The binder covers a surface of strands, loops and short helical segments on the FAD-binding FR-type domain of the carnitine monooxygenase reductase subunit from Escherichia coli. All structures here are modelled, and every effect on binding is predicted by evaluating those models, with nothing measured.

Target sequence: YQMFEVQVSQVEPLTEQVKRFTLVATDGKPLPAFTGGSHVIVQMSDGDNQYSNAYSLLSSPHDTSCYQIAVRLEENSRGGSRFLHQQVKVGDRLTISTPNNLFALI

Starting minibinder, 85 residues: LVEMRVTVQGREYDVYAAPIGDDNGTPVIVFPIFPRGDLKLLAFAEVTEKSADLYPVQPIEPDVARQLYEATLRRGRELLRLRSQ

Modelled complex:
């Protein structure tokens, strides 16, 4: 996976347990293109722990101005999803992979 | 690529499919759903072997939501079986 930095432009609660994060390029340019069914790896650190989670891209593959991911936090969730819900805010930067589509091979 | 196109009451919806694993490695198929020709997400579905959920992002007429739920459930279970070969 190639890793790069994005900025969180919006955090939107969808339910009590699900938030949608909108991610944009830090330089205002289009993000790498993706196909429907792609995911990204989000790398995270809370100082003592490292997390690496896959999240599906929910934005239209015809729109490269942003990526959107939905993150579900359940009571028994550990690490990365909890970090995203509790510590990540609009304006924060995240390190993510370029999009990957494992399902295109089926 | 559009995984399937669902028609409800003469309106079409593009449904994509993304296989991922949850925090415990359980296979999940995620289905982003858009009204045809629209860049704004309408809803997404998450389907596992034991569960299926539809998460609206915009208001959805109940019959539309039910048919999208049923279509994604059926297709998600089929896709999960193909991955388990």
């Amino acid at each position: 996976y190639q890793m790069f930095e994005v900025q969180v432009s919006q955090v939107e609660p969808l339910t009590e347990q699900v938030k949608r994060f909108t991610l944009v390029a830090t330089d205002g340019k289009p993000l790498p293109a993706f196909t429907g069914g792609s995911h990204v790896i989000v790398q995270m650190s809370d100082g003592d722990n490292q997390y690496s989670n896959a999240y599906s891209l929910l934005s239209s593959p015809h729109d490269t101005s942003c990526y959107q991911i939905a993150v579900r936090l359940e009571e028994n969730s550990r690490g990365g999803s909890r970090f995203l819900h509790q510590q990540v805010k609009v304006g924060d930067r995240l390190t993510i992979s370029t999009p990957n589509n494992l399902f295109a091979l089926i | 690529l559009v995984e399937m196109r669902v028609t409800v009451q003469g309106r079409e919806y593009d449904v994509y499919a993304a296989p991922i694993g949850d925090d415990n490695g359980t296979p999940v198929i995620v289905f982003p759903i858009f009204p045809r020709g629209d860049l704004k997400l309408l809803a997404f579905a998450e389907v596992t072997e034991k569960s299926a959920d539809l998460y609206p992002v915009q208001p959805i007429e109940p019959d539309v939501a039910r048919q999208l739920y049923e279509a994604t459930l059926r297709r998600g279970r089929e896709l999960l079986r193909l991955r388990s070969q």

Each candidate is made from, and compared with, the parent sequence, meaning the best design up to that point. Mutations always refer to the binder.

Q: What does L41→P do in a binder loop?

A: Predicted affinity is about the same, and the parent sequence stays. Leucine rests against target L58, whereas proline only grazes it and target R20 and Q68. Close packing here appears dispensable.

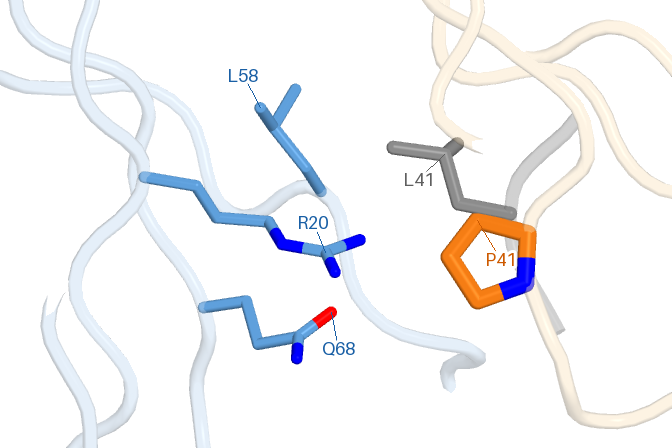
L41→P near target R20, L58 and Q68, with the old side chain gray, the new one orange and target residues blue. Each close-up shows one of several predicted models, with close polar atoms joined by dashes; a bond that most other predictions lack is treated as absent in the text.

Q: How does D23→E, in another loop, compare?

A: It ranks higher and is carried forward. Aspartate hardly reaches the target, but glutamate hydrogen-bonds to target N53 and S81 and to the backbone of R78, G80 and S81. The extra methylene probably brings the carboxylate within reach of these donors. Binder I20 also settles against target A54 and Y55.

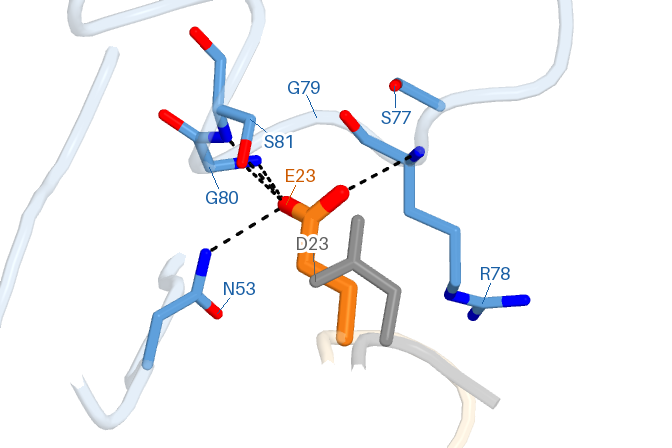
D23→E beside target N53 and the stretch from S77 to S81.

Q: What follows from Y55→D in the binder's fifth strand?

A: It is predicted to diminish binding and is dropped. Tyrosine lies against target T15 and R72 and hydrogen-bonds to the arginine. Aspartate forms a salt bridge with R72 but gives up the packing, which the charge pair apparently cannot replace. Binder I20 and E23 lose some packing too.

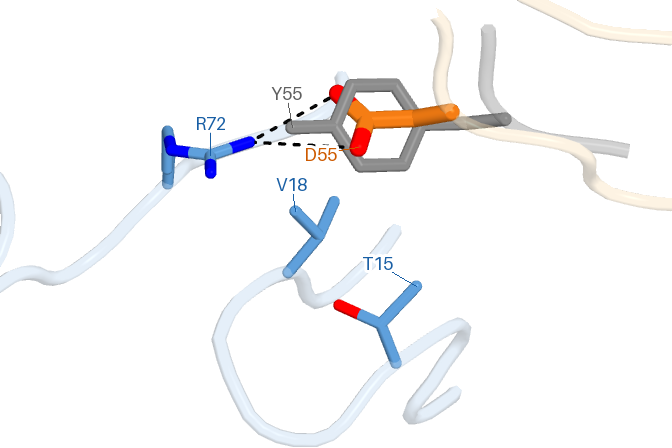
Y55→D with target T15, V18 and R72.

Q: How does A17→W/V57→F, in the second strand and a loop, fare?

A: The candidate ranks far lower and is set aside. Binder A17 sits at the edge of target G37 and F103, and binder V57 touches target L14. With both enlarged, the model cannot place the binder reliably. Crowding is plausible, but neither mutation can be singled out.

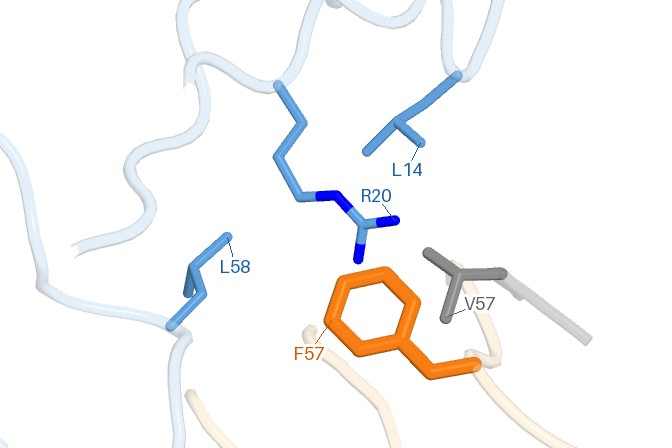
V57→F with target L14, R20 and L58.

Q: What happens with E23→H in the loop?

A: Predicted affinity is lower, so glutamate stays. Histidine makes no lasting contact, and the hydrogen bonds to target N53, R78, G80 and S81 disappear. This site seems to prefer a carboxylate on a sufficiently long arm.

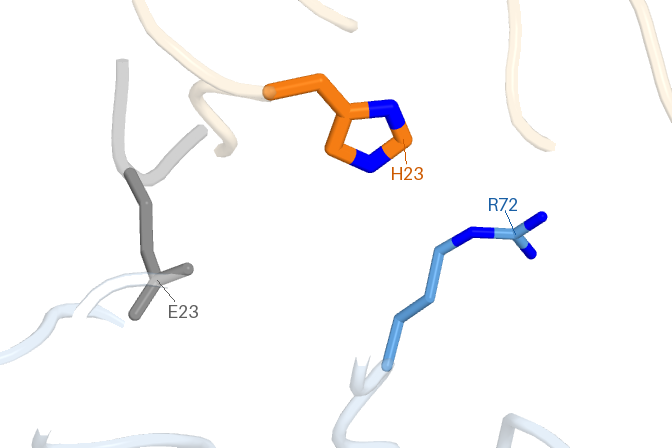
E23→H with target R72, the old binder superimposed on the new pose.

Q: Does I20→L, moving a side-chain branch in the second strand, matter?

A: It ranks lower, and isoleucine is retained. Leucine keeps the contacts with target A54 and Y55 and adds H39 and S56, while binder A17 meets target F103. These added contacts do not explain the result.

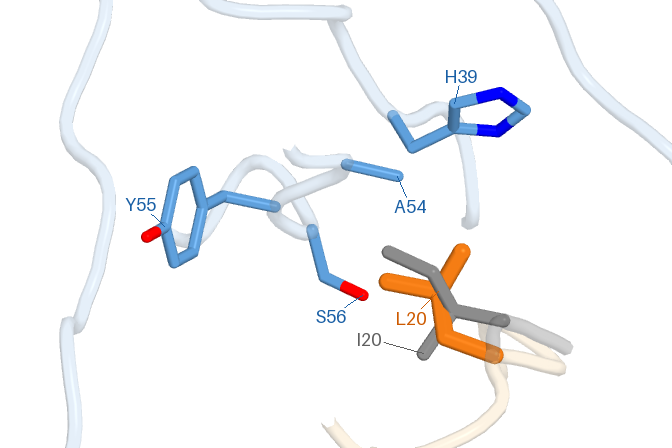
I20→L among target H39, A54, Y55 and S56.

Q: What does Y55→K do in the fifth strand?

A: By the model, this candidate is far less likely to bind, and it is discarded. Tyrosine engages target T15 and R72, while lysine leaves the binder without a dependable pose. Repulsion from the positively charged R72 is a possible cause.

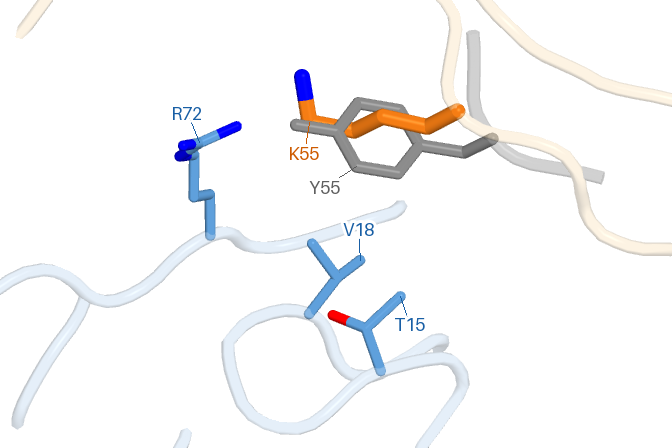
Y55→K near target T15, V18 and R72.

Q: And A18→S, which adds a hydroxyl to the second strand?

A: It is predicted to boost binding greatly and joins the parent sequence. Alanine simply rests on target G37. Serine keeps that contact and hydrogen-bonds to the G37 backbone and to target S56, while binder A17 gains contact with target F103. A small polar group seems to suit this spot well enough to outweigh some lost contacts at binder I20 and E23.

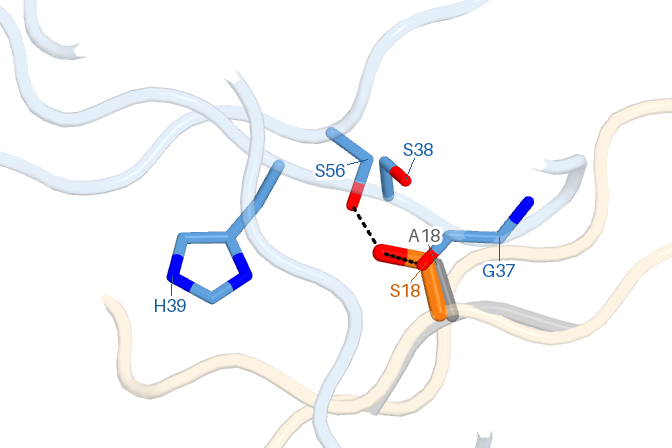
A18→S with target G37, S38, H39 and S56.

Q: Where does Y16→N/L41→A, in the second strand and a loop, rank?

A: Far lower, so neither mutation is kept. Tyrosine spans target G36 and P61, but asparagine reaches only G36, and alanine retains little of leucine's contact with target L58. Since proline at binder position 41 is tolerated, the missing ring is a suspect, though no candidate isolates it.

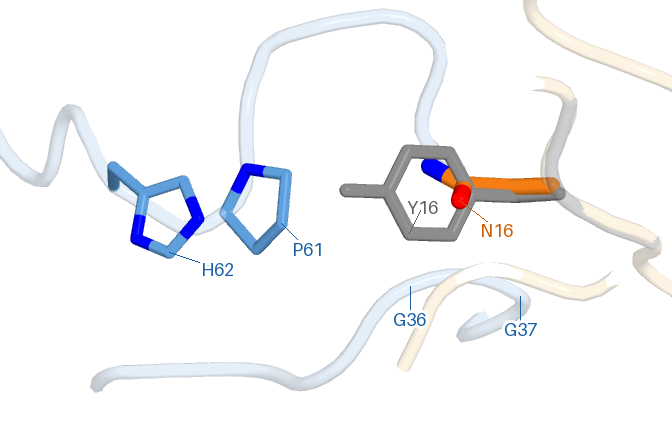
Y16→N with target G36, G37, P61 and H62.

Q: What about L41→K alone in that loop?

A: Predicted affinity is much lower, and leucine remains. The parent sequence touches target L58 here, but the lysine variant has no reliable placement. Given the neutral result with proline, a charge beside this nonpolar residue is a likelier problem than lost packing.

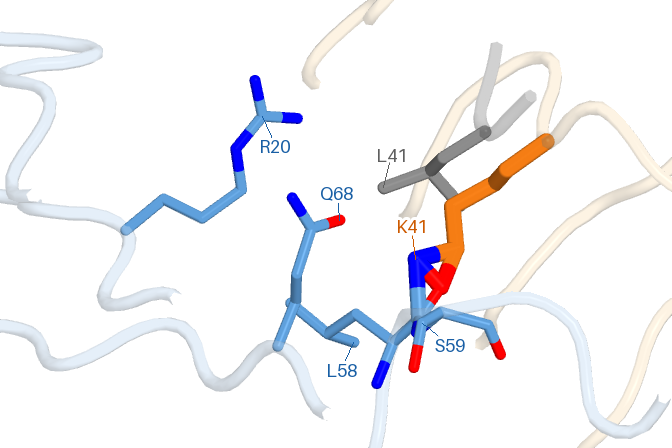
L41→K near target R20, L58, S59 and Q68.

Q: How does Y55→V in the fifth strand compare?

A: It ranks about level, leaving the parent sequence unchanged. Valine trades tyrosine's contacts with target T15, V18 and R72 for packing against L14, and binder D53 gains a salt bridge with target R72. These gains may offset the losses.

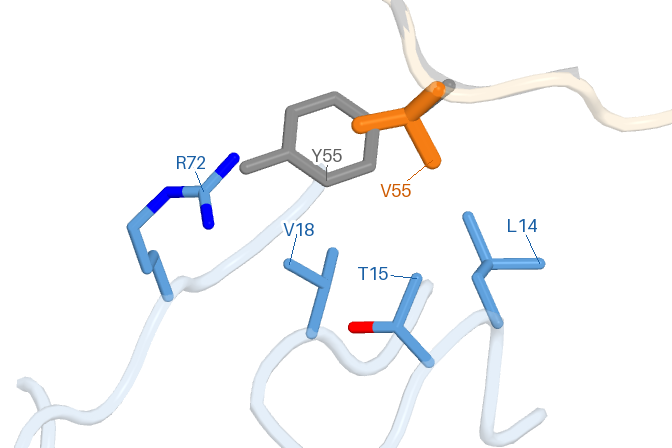
Y55→V with target L14, T15, V18 and R72.

Q: And Y55→W at the same position?

A: It is predicted to diminish binding and is not adopted. Tryptophan lies against target T15 and R72 but lacks tyrosine's hydrogen bond, and binder F44 loses touch with target L14. The larger ring may disturb neighbouring packing.

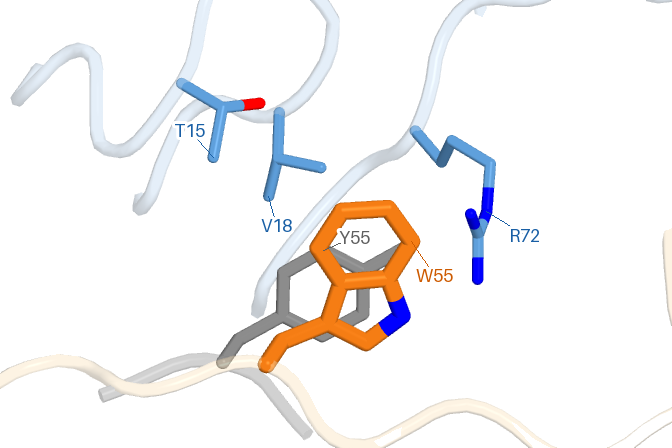
Y55→W beside target T15, V18 and R72.

Q: What does R83→G do near the end of the binder's helix?

A: Predicted affinity hardly moves, and the parent sequence stands. Arginine only brushes target L102 and F103, and glycine makes no consistent contact, so there is probably little to lose.

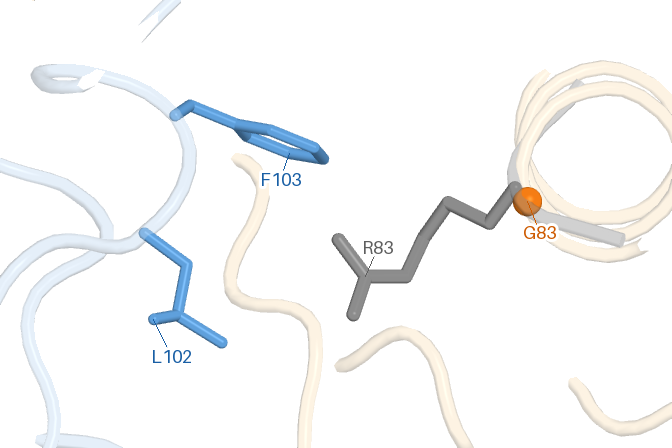
R83→G near target L102 and F103.

Q: How does F44→W in the fourth strand fare?

A: By the model it is about as likely to bind, and phenylalanine stays. Both rings contact target L14, L58 and A70. Tryptophan adds target V18, but binder Y55 loses its packing against target T15 and V18, and binder E23 its hydrogen bond to target N53. The changes may cancel.

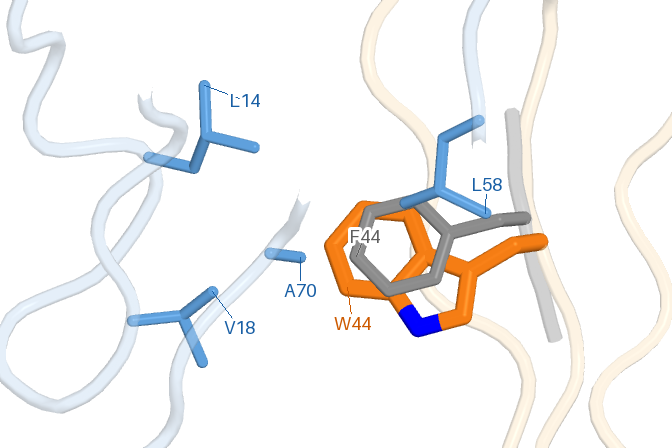
F44→W among target L14, V18, L58 and A70.

Q: What comes of P19→Y/Y55→E, in the second and fifth strands?

A: The pair ranks lower and is dropped. Proline touches target L102 and F103, its replacement only F103. Glutamate exchanges binder Y55's packing and hydrogen bond for a salt bridge with target R72. Binder S18 loses its hydrogen bond to the target G37 backbone, although binder R83 gains one to the target L102 backbone. Either mutation could be responsible.

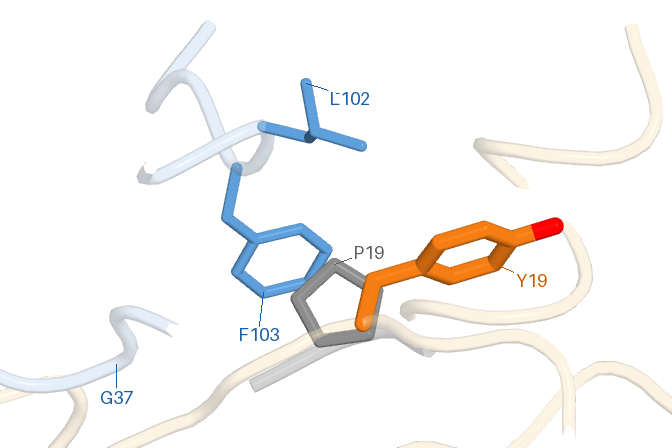
P19→Y with target G37, L102 and F103.

Q: How about L1→Q/V30→Y, at the N-terminus and in the third strand?

A: Predicted affinity is lower, so both are left behind. Binder position 1 still skims target T35 and G36, and position 30 still meets target S56. Binder L41 loses its packing against target L58, while binder E23 regains a hydrogen bond to the target G80 backbone. The contacts offer no clear explanation.

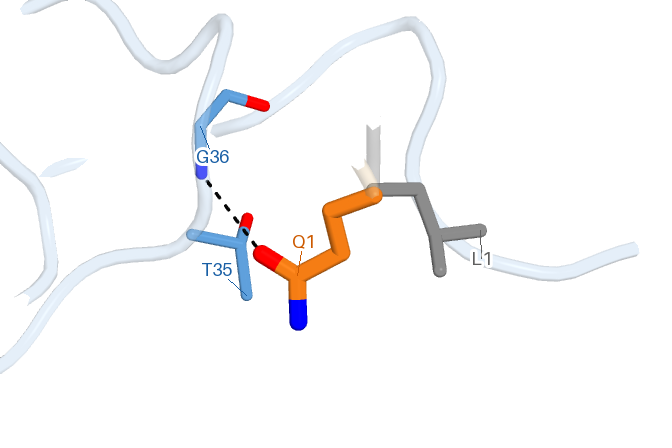
L1→Q beside target T35 and G36.

Q: What does V2→S/R83→L do, in the N-terminal loop and the helix?

A: It is predicted to boost binding, and both mutations are kept. Where valine has no stable contact, serine hydrogen-bonds to the target G36 backbone and touches target F103. Leucine sits against F103, which arginine only brushes, and binder L1 now meets target F103 and I106. Fuller cover of this hydrophobic patch may help, but the mutations' separate shares are unknown.

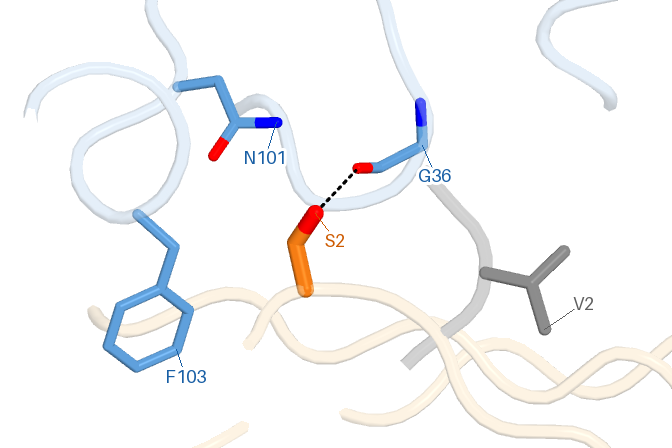
V2→S with target G36, N101 and F103, the old binder superimposed on the new pose.

The best design overall carries V2→S/A18→S/D23→E/R83→L. It ranks far higher than the start, and its interface is modelled with confidence.

Final sequence: LSEMRVTVQGREYDVYASPIGDENGTPVIVFPIFPRGDLKLLAFAEVTEKSADLYPVQPIEPDVARQLYEATLRRGRELLRLLSQ

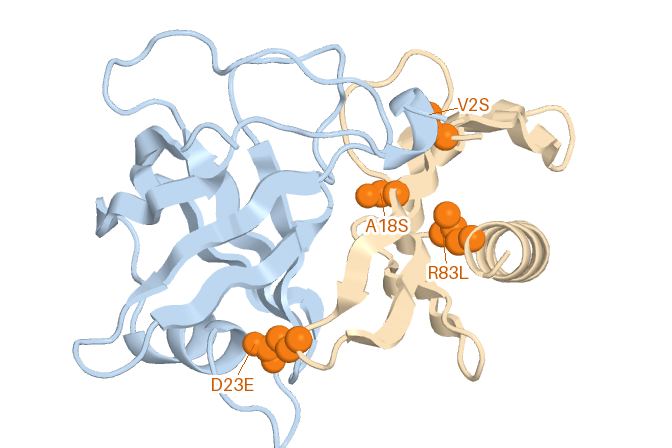
The final complex, with the target pale blue, the binder pale orange and side chains that differ from the start as orange spheres.

The predictions favor well-placed hydrogen bonds alongside nonpolar packing. The clearest preferences are serine at binder position 18, bridging target G37 and S56, and glutamate at 23, reaching target N53 and the backbone around S81.

In the final model, binder L1, S2, A17, P19, L79 and L83 surround target F103, and binder P32, L41 and F44 cover target L58, suggesting that both patches suit mostly nonpolar partners. Binder Y16, F34 and L39 line the target loop from S59 to D63. At binder position 20, isoleucine is favored over leucine. Position 44 accepts phenylalanine or tryptophan, and position 55 tyrosine or valine.

The predictions disfavor lysine at binder position 41, histidine at 23, and a charge or tryptophan at 55, even when a salt bridge forms. Shrinking binder Y16 or adding aromatic bulk at 17, 19, 30 or 57 also looks risky, though that evidence comes only from paired mutations.